# Mutating a minibinder against a DUF6506 family protein

The target was a DUF6506 family protein from Oscillospiraceae.

Target sequence: MAKTCTWAFIFRSDGAHPDVDYTEMMHCGNRFLIYGTNTVEEGCEVAKRIVEEENCILIELCGGYGPDGAQKIIDAIGGKIPVGYVTYPESEIPKLSILQD

Starting binder: GLRSEAFEIEIRAREKGFSRRARRFLLLIAEALGAFLRRMDRLGAPDAESRELARKQAFRILDRHPDLFGRVDIEIERLN

Co-folded model of the target and the binder:
């Protein structure tokens, strides 16, 4: 039986709930999980569960986490797997401000 | 050949009037799809199938949000 690599994307958005803002894609022997959460703390809870129970081997985070938020995820999982987050070139950051309230 | 990591994920409102919060949510979905597509591209997965799966699965999340349901188009292009 071929091994399945499980990895995930976790994002934080006001009003997101991981029990419903969730989907799973299975493609080419890879299982990709997407979770939305309302808070970084909920993201930590999801991260712990998927590492411990789903054999997740990599987590990527939305850009809103930044280095401080990513460190919280890393700490929550005991540093067991790599954690990354989306970044943008500095020249692009002003363009994102049109999405801010 | 060298694989491009460049994908363009365009999420369009079918009408104007999305709040900034809704637009941020759509950006986060685009970021998630980009992460998936970059991973599939590195693994050599069939590009058209990867893009169609990503598009379909995004709608499974978006359909949960009444303020977005039926109001969004998603196009994904490989920028090669």

Every structure here, and every gain, loss or tie, was computed rather than measured.

## A32F and R39T

In the binder's first helix, Ala32 sat against target Phe9 and Ile34, and Arg39 against target Trp7. Predicted affinity was far lower with A32F and R39T. The mutant could not be placed reliably on the target, so neither mutation could be singled out.

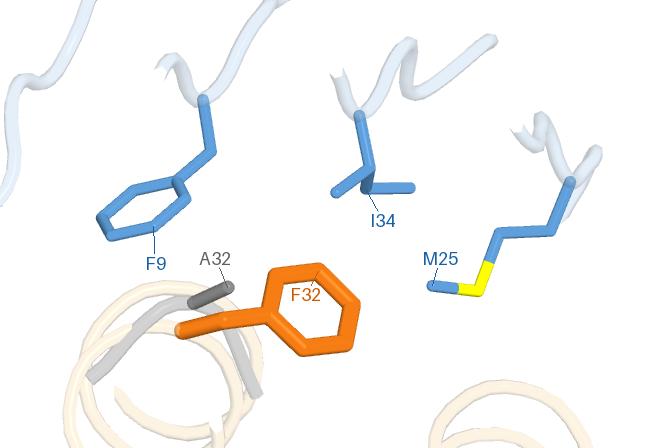
A32F near target Phe9, Met25 and Ile34, with the old side chain gray, the new one orange and target residues blue. In every panel, a dashed line is a polar contact in that particular model; only those that persist from model to model count as bonds in the text.

## L43N and L53Y

Binder Leu43 grazed target Asn30, while Leu53, in the second helix, rested on target Met25 and His27. The mutant tied with the parent sequence in the prediction. Asn43 hydrogen-bonded to Asn30, and Tyr53 kept leucine's partners while adding packing and a backbone hydrogen bond with target Met26. Losses elsewhere may have cancelled these gains.

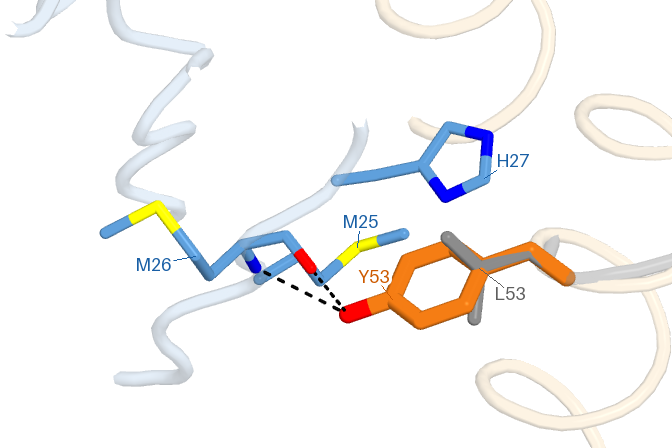
L53Y by target Met25, Met26 and His27, with the old binder overlaid on the new pose.

## P46S and S50K

Pro46, in a binder loop, lightly touched target His27 and Cys28, and nearby Ser50 hydrogen-bonded to His27. This pair came out behind in the prediction. Neither replacement held a steady contact, suggesting that lysine was a poor substitute for the short hydroxyl, or that the loop missed proline's stiffness.

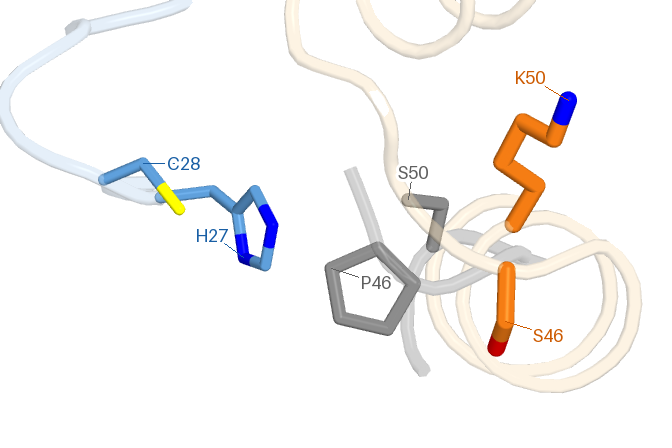
P46S and S50K near target His27 and Cys28.

## A32M and R64I

Binder Ala32 met target Phe9 and Ile34, and Arg64, late in the second helix, lay on target Val20. Together, A32M and R64I left predicted affinity much lower. No trustworthy pose emerged to explain why.

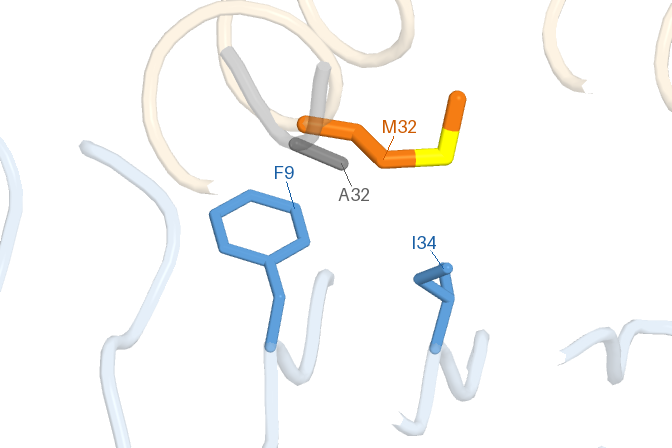
A32M beside target Phe9 and Ile34.

## I61L and R71P

Binder Ile61 packed against target Tyr22, Thr23 and Ile34, whereas loop residue Arg71 had no lasting partner. Predicted affinity was higher, and this mutant became the parent sequence. Leu61 kept Tyr22 and Thr23, and Pro71 stayed off the target. The contacts hardly explained the gain, though leucine suits helices better than isoleucine and proline can stiffen a loop.

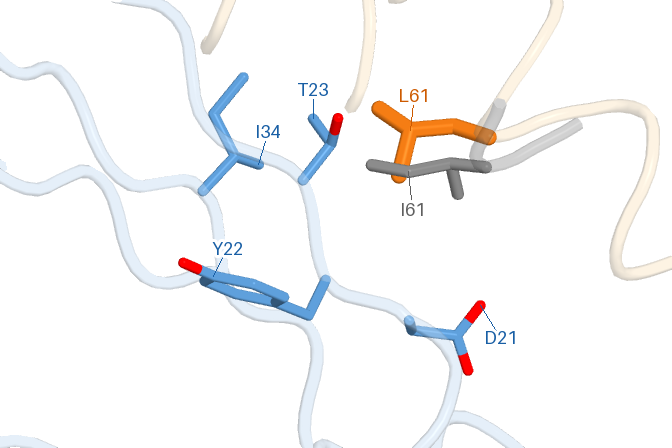
I61L among target Asp21, Tyr22, Thr23 and Ile34.

## A32W and R39W

Tryptophans replaced binder Ala32, next to target Phe9 and Ile34, and Arg39, next to target Trp7. Predicted affinity was essentially unchanged, and the parent sequence stayed. Trp32 additionally reached target Met25, while Trp39 spread across target Trp7, Ala8, Phe9, Phe32 and Leu58. A large residue could evidently fit at 32, perhaps with Trp39 compensating for some strain.

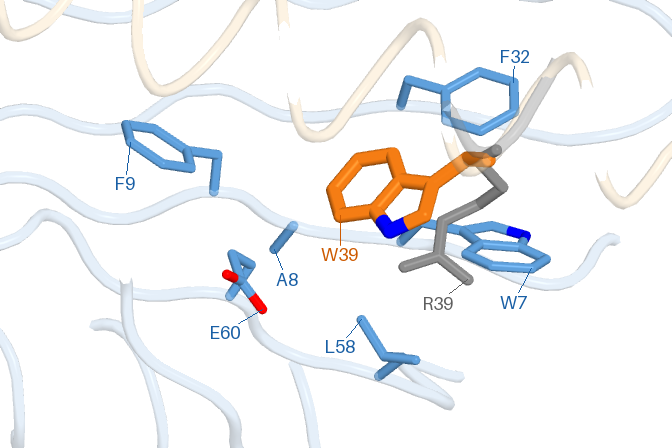
R39W with target Trp7, Ala8, Phe9, Phe32, Leu58 and Glu60.

## E31H and E49D

Binder Glu31 packed against target Phe9, Val86 and Tyr88, hydrogen-bonding to Tyr88 and the Gly63 backbone. Binder Glu49 only brushed target His27. The mutant fell behind in the prediction. Asp49 still brushed His27, and His31 kept everything except the Gly63 bond, making that loss the likeliest cause.

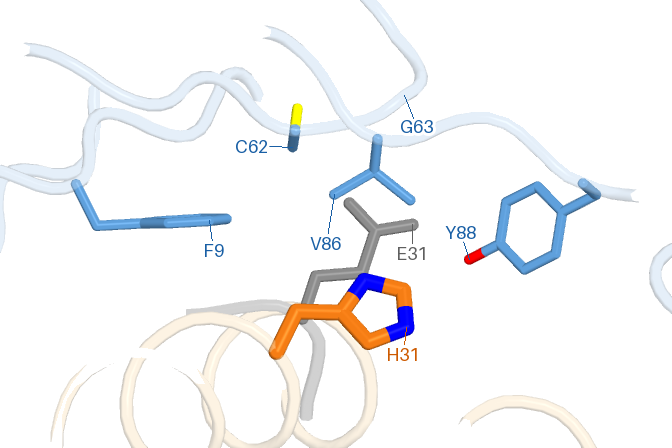
E31H near target Phe9, Gly63, Val86 and Tyr88.

## L27M and A32Y

In the first helix, Leu27 leaned on target Leu99, and Ala32 on target Phe9 and Ile34. Predicted affinity was far lower for this combination. Both replacements kept those partners, but binder Arg24, Leu28 and Phe36 lost contacts. Tyrosine may have nudged the helix, although size alone would not explain the tie with Trp32.

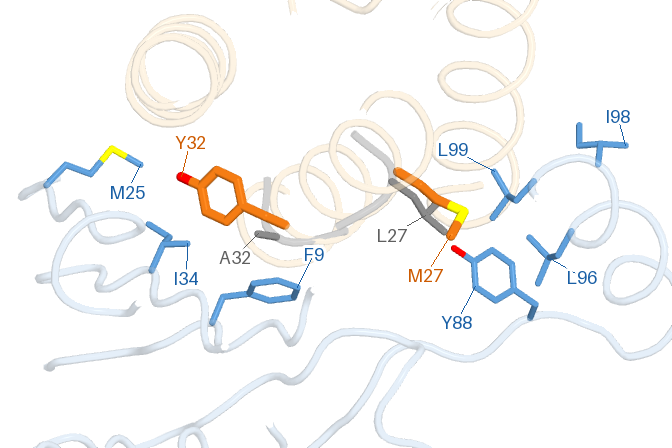
A32Y and L27M with target Phe9, Ile34, Leu99 and neighbors.

## L28F and Q57L

Binder Leu28 touched target Phe11, Ser13 and Cys62. On the second helix, Gln57 touched target Met25 and hydrogen-bonded to target Thr23. This mutant came out far ahead in the prediction and took over as the parent sequence.

Phe28 extended leucine's reach to target Arg12, Gly63, Gly64 and Leu99. Leu57 gave up the hydrogen bond and nestled against target Met25, Phe32 and Ile34, a greasy patch that probably suited it better than an amide. Binder Arg24 also gained a salt bridge to target Asp101. Either mutation could have supplied most of the benefit.

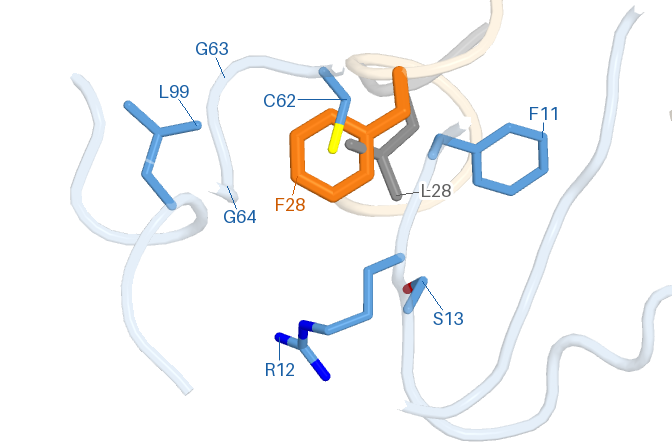
L28F with target Phe11, Arg12, Ser13, Cys62, Gly63, Gly64 and Leu99.

## F25Q and R64S

Binder Phe25 covered target Phe11, Ser13, Ala16 and Asp21, while binder Arg64 hydrogen-bonded to the target backbone at Val20 and Tyr22. With both replaced, predicted affinity was much lower. Gln25 bonded to Asp21 but packed only against Phe11, and Ser64 lost the Tyr22 bond. The smaller side chains probably left too much surface uncovered.

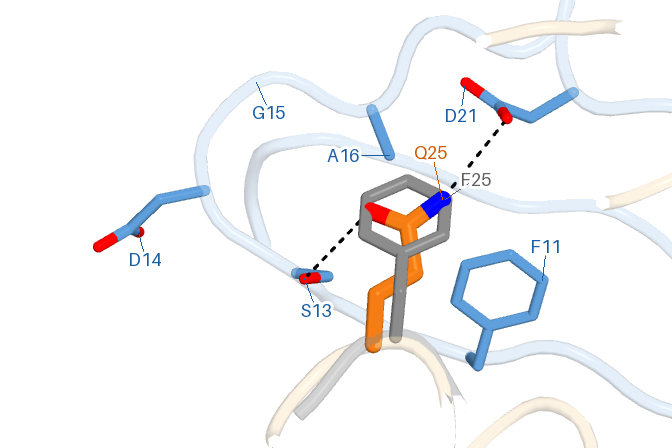
F25Q near target Phe11, Ser13, Ala16 and Asp21.

## L53I and L61P

Both leucines belonged to the second helix, Leu53 facing target Met25 and His27, and Leu61 facing target Thr23 and Ile34. The prediction put this mutant behind. Ile53 made no consistent contact, and Pro61 traded Ile34 for target Asp21. Isoleucine's early branching may have limited its reach, and proline may have distorted the helix.

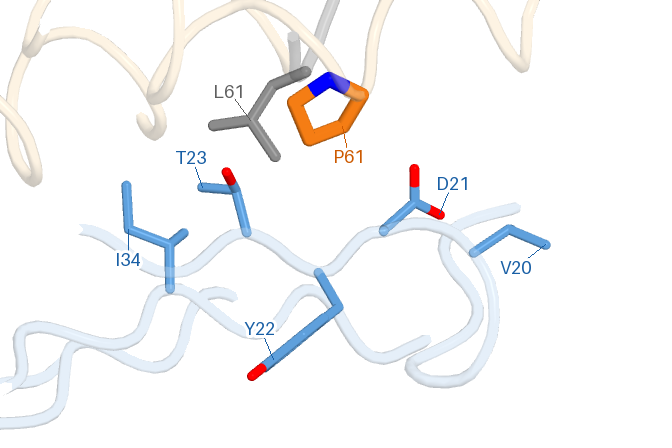
L61P by target Asp21, Thr23 and Ile34.

## L27P and E31W

Binder Leu27 lay against target Ile98 and Leu99, and Glu31 bonded to target Gly63 and Tyr88. Predicted affinity ended up far lower, without a dependable pose. Proline could have kinked the helix, and tryptophan cannot accept hydrogen bonds as a carboxylate does.

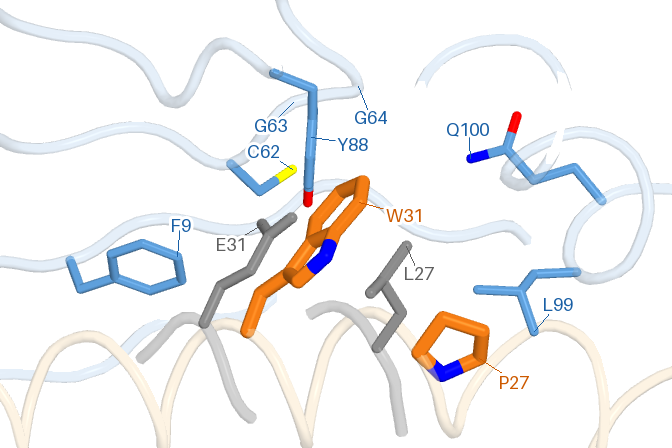
E31W and L27P near target Gly63, Tyr88 and Leu99.

## F28H and L53S

Binder Phe28 spanned the patch around target Phe11 and Cys62, and Leu53 covered target Met25 and His27. These mutations came out behind in the prediction. His28 bonded to the target's Arg12 backbone but lost Gly63, Gly64 and Leu99, while Ser53 added a bond to His27. The new hydrogen bonds apparently did not repay the cost of burying more polar groups.

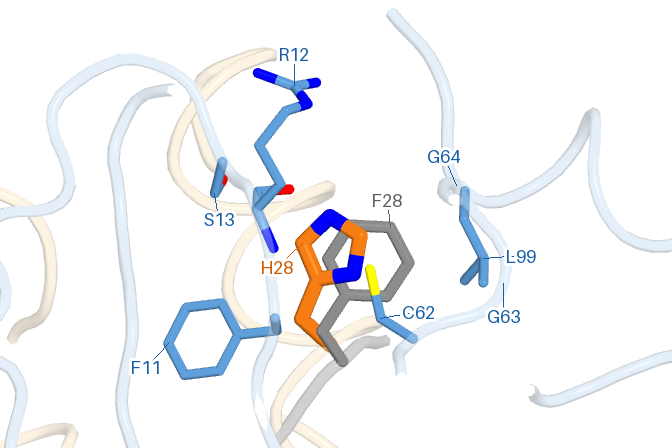
F28H among target Phe11, Arg12, Ser13 and Cys62.

## E31P and L43K

Binder Glu31 linked target Gly63 and Tyr88, whereas Leu43 just skimmed target Cys28 and Asn30. The mutant finished far behind in the prediction. Neither new residue kept a stable contact. Pro31 was the stronger suspect, since it removed those hydrogen bonds and put a helix breaker mid-interface.

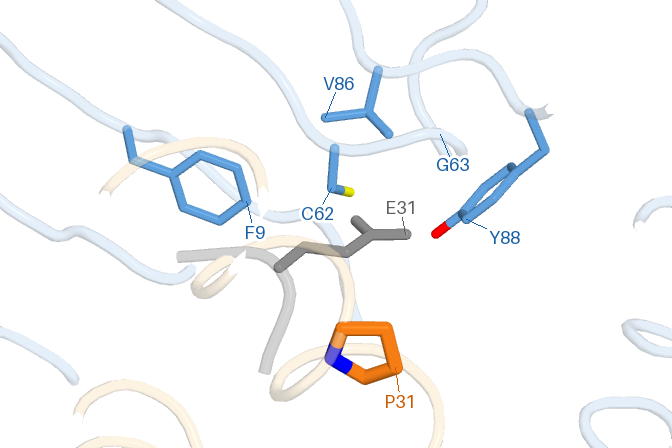
E31P near target Phe9, Gly63, Val86 and Tyr88.

## R38N and A45Y

In the parent sequence, Arg38 only grazed target Glu60, and loop residue Ala45 grazed target His27 and Cys28. Predicted affinity was lower after these mutations. Tyr45 packed against both of alanine's neighbors and bonded to target Asn30, but binder Arg39 lost its own Asn30 bond and Asn38 made no steady contact. Removing positive charge near Glu60 may also have hurt.

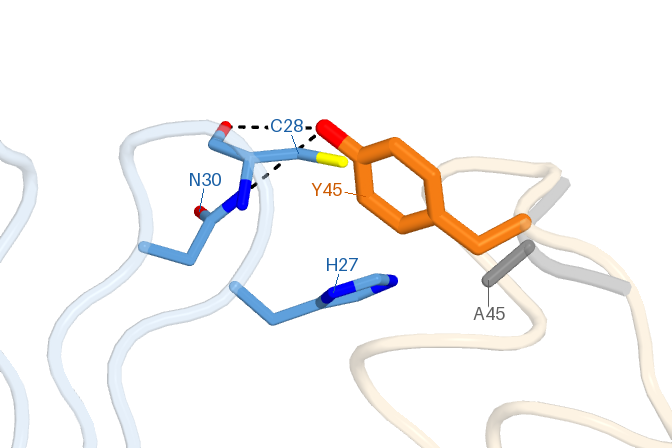
A45Y against target His27, Cys28 and Asn30.

## E31G and F36N

Besides its hydrogen bonds, binder Glu31 touched target Phe9 and Val86, while binder Phe36 rested on target Met25 and Phe32. This mutant came out well behind in the prediction, a large drop with no convincing pose. Removing a polar anchor and a hydrophobic one together probably cost too much.

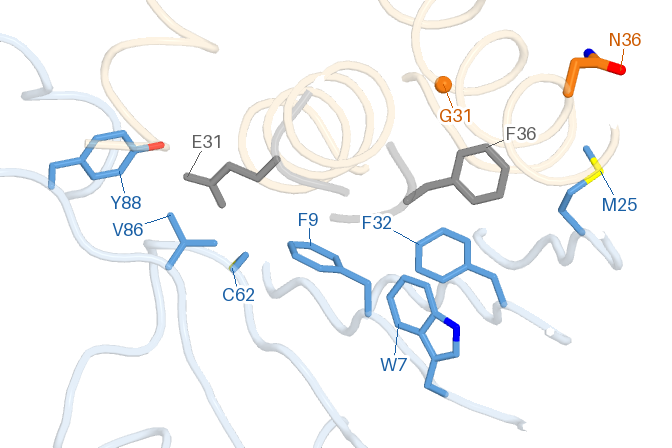
E31G and F36N near target Phe9, Met25, Phe32 and Tyr88, with the mutant overlaid on the earlier pose.

## F25W and F28P

Binder Phe25 lay across target Phe11, Ser13, Ala16 and Asp21, beside Phe28's broad footprint around target Cys62. Predicted affinity was higher, making this the new parent sequence. Trp25 kept the old partners, added target Gly15 and hydrogen-bonded to the target's Asp14 backbone. Pro28 retained only Phe11 and Cys62. The indole, offering both a wide face and a donor, plausibly drove the gain, though it was never tested alone.

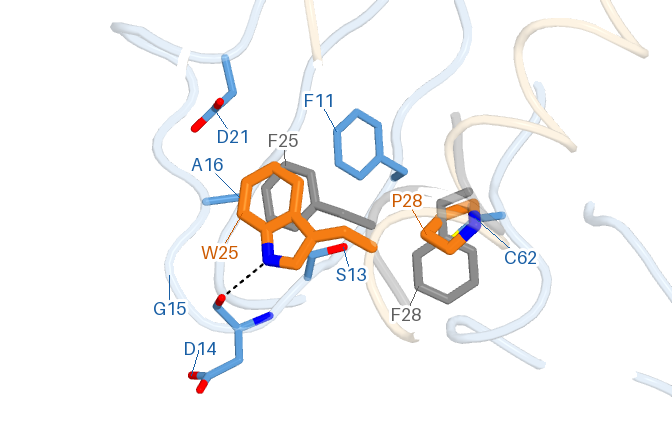
F28P and F25W with target Phe11, Ser13, Asp14, Gly15, Ala16, Asp21 and Cys62.

## E31Q and L43S

Binder Glu31 still bonded to target Gly63 and Tyr88, and Leu43 packed against target Asn30. The prediction was about level, so the parent sequence was kept. Gln31 preserved both hydrogen bonds, and Ser43 formed one with Asn30. Reach and bonding geometry therefore seemed to matter more than charge at 31.

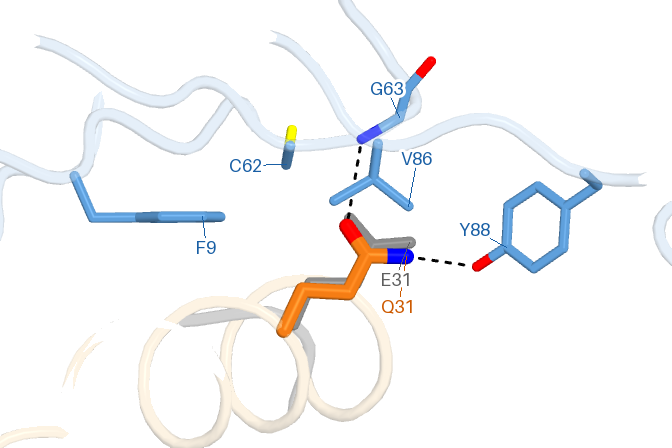
E31Q with target Phe9, Gly63, Val86 and Tyr88.

## What the predictions favor

The best design carried F25W, L28P (by way of phenylalanine), Q57L, I61L and R71P, and its predicted affinity was far higher than the starting binder's.

Final binder: GLRSEAFEIEIRAREKGFSRRARRWLLPIAEALGAFLRRMDRLGAPDAESRELARKLAFRLLDRHPDLFGPVDIEIERLN

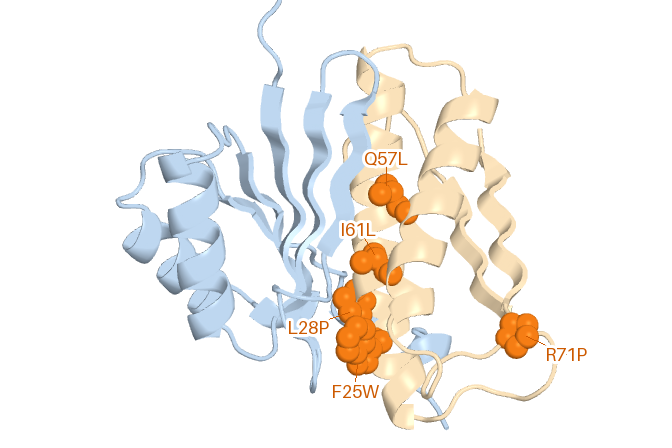
The final complex, with the target pale blue, the binder pale orange and side chains differing from the start as orange spheres.

Mutations came in pairs, so preferences at single positions remain inferences. On the binder's first helix, the predictions favor a large aromatic at 25, over target Phe11 and the Asp14 loop, and glutamate or glutamine at 31, bonding to target Gly63 and Tyr88. Position 28 took nonpolar residues as different as phenylalanine and proline. Alanine was safest at 32, where larger residues at best tied, and Phe36 and Arg38 seemed worth keeping.

On the second helix, they favor leucines at 53, 57 and 61, covering target Thr23, Met25, His27 and Ile34, with arginine retained at 64. They discourage trading hydrophobic packing for polar groups, losing the Gly63 hydrogen bond, and placing proline at binder positions 27, 31 or 61.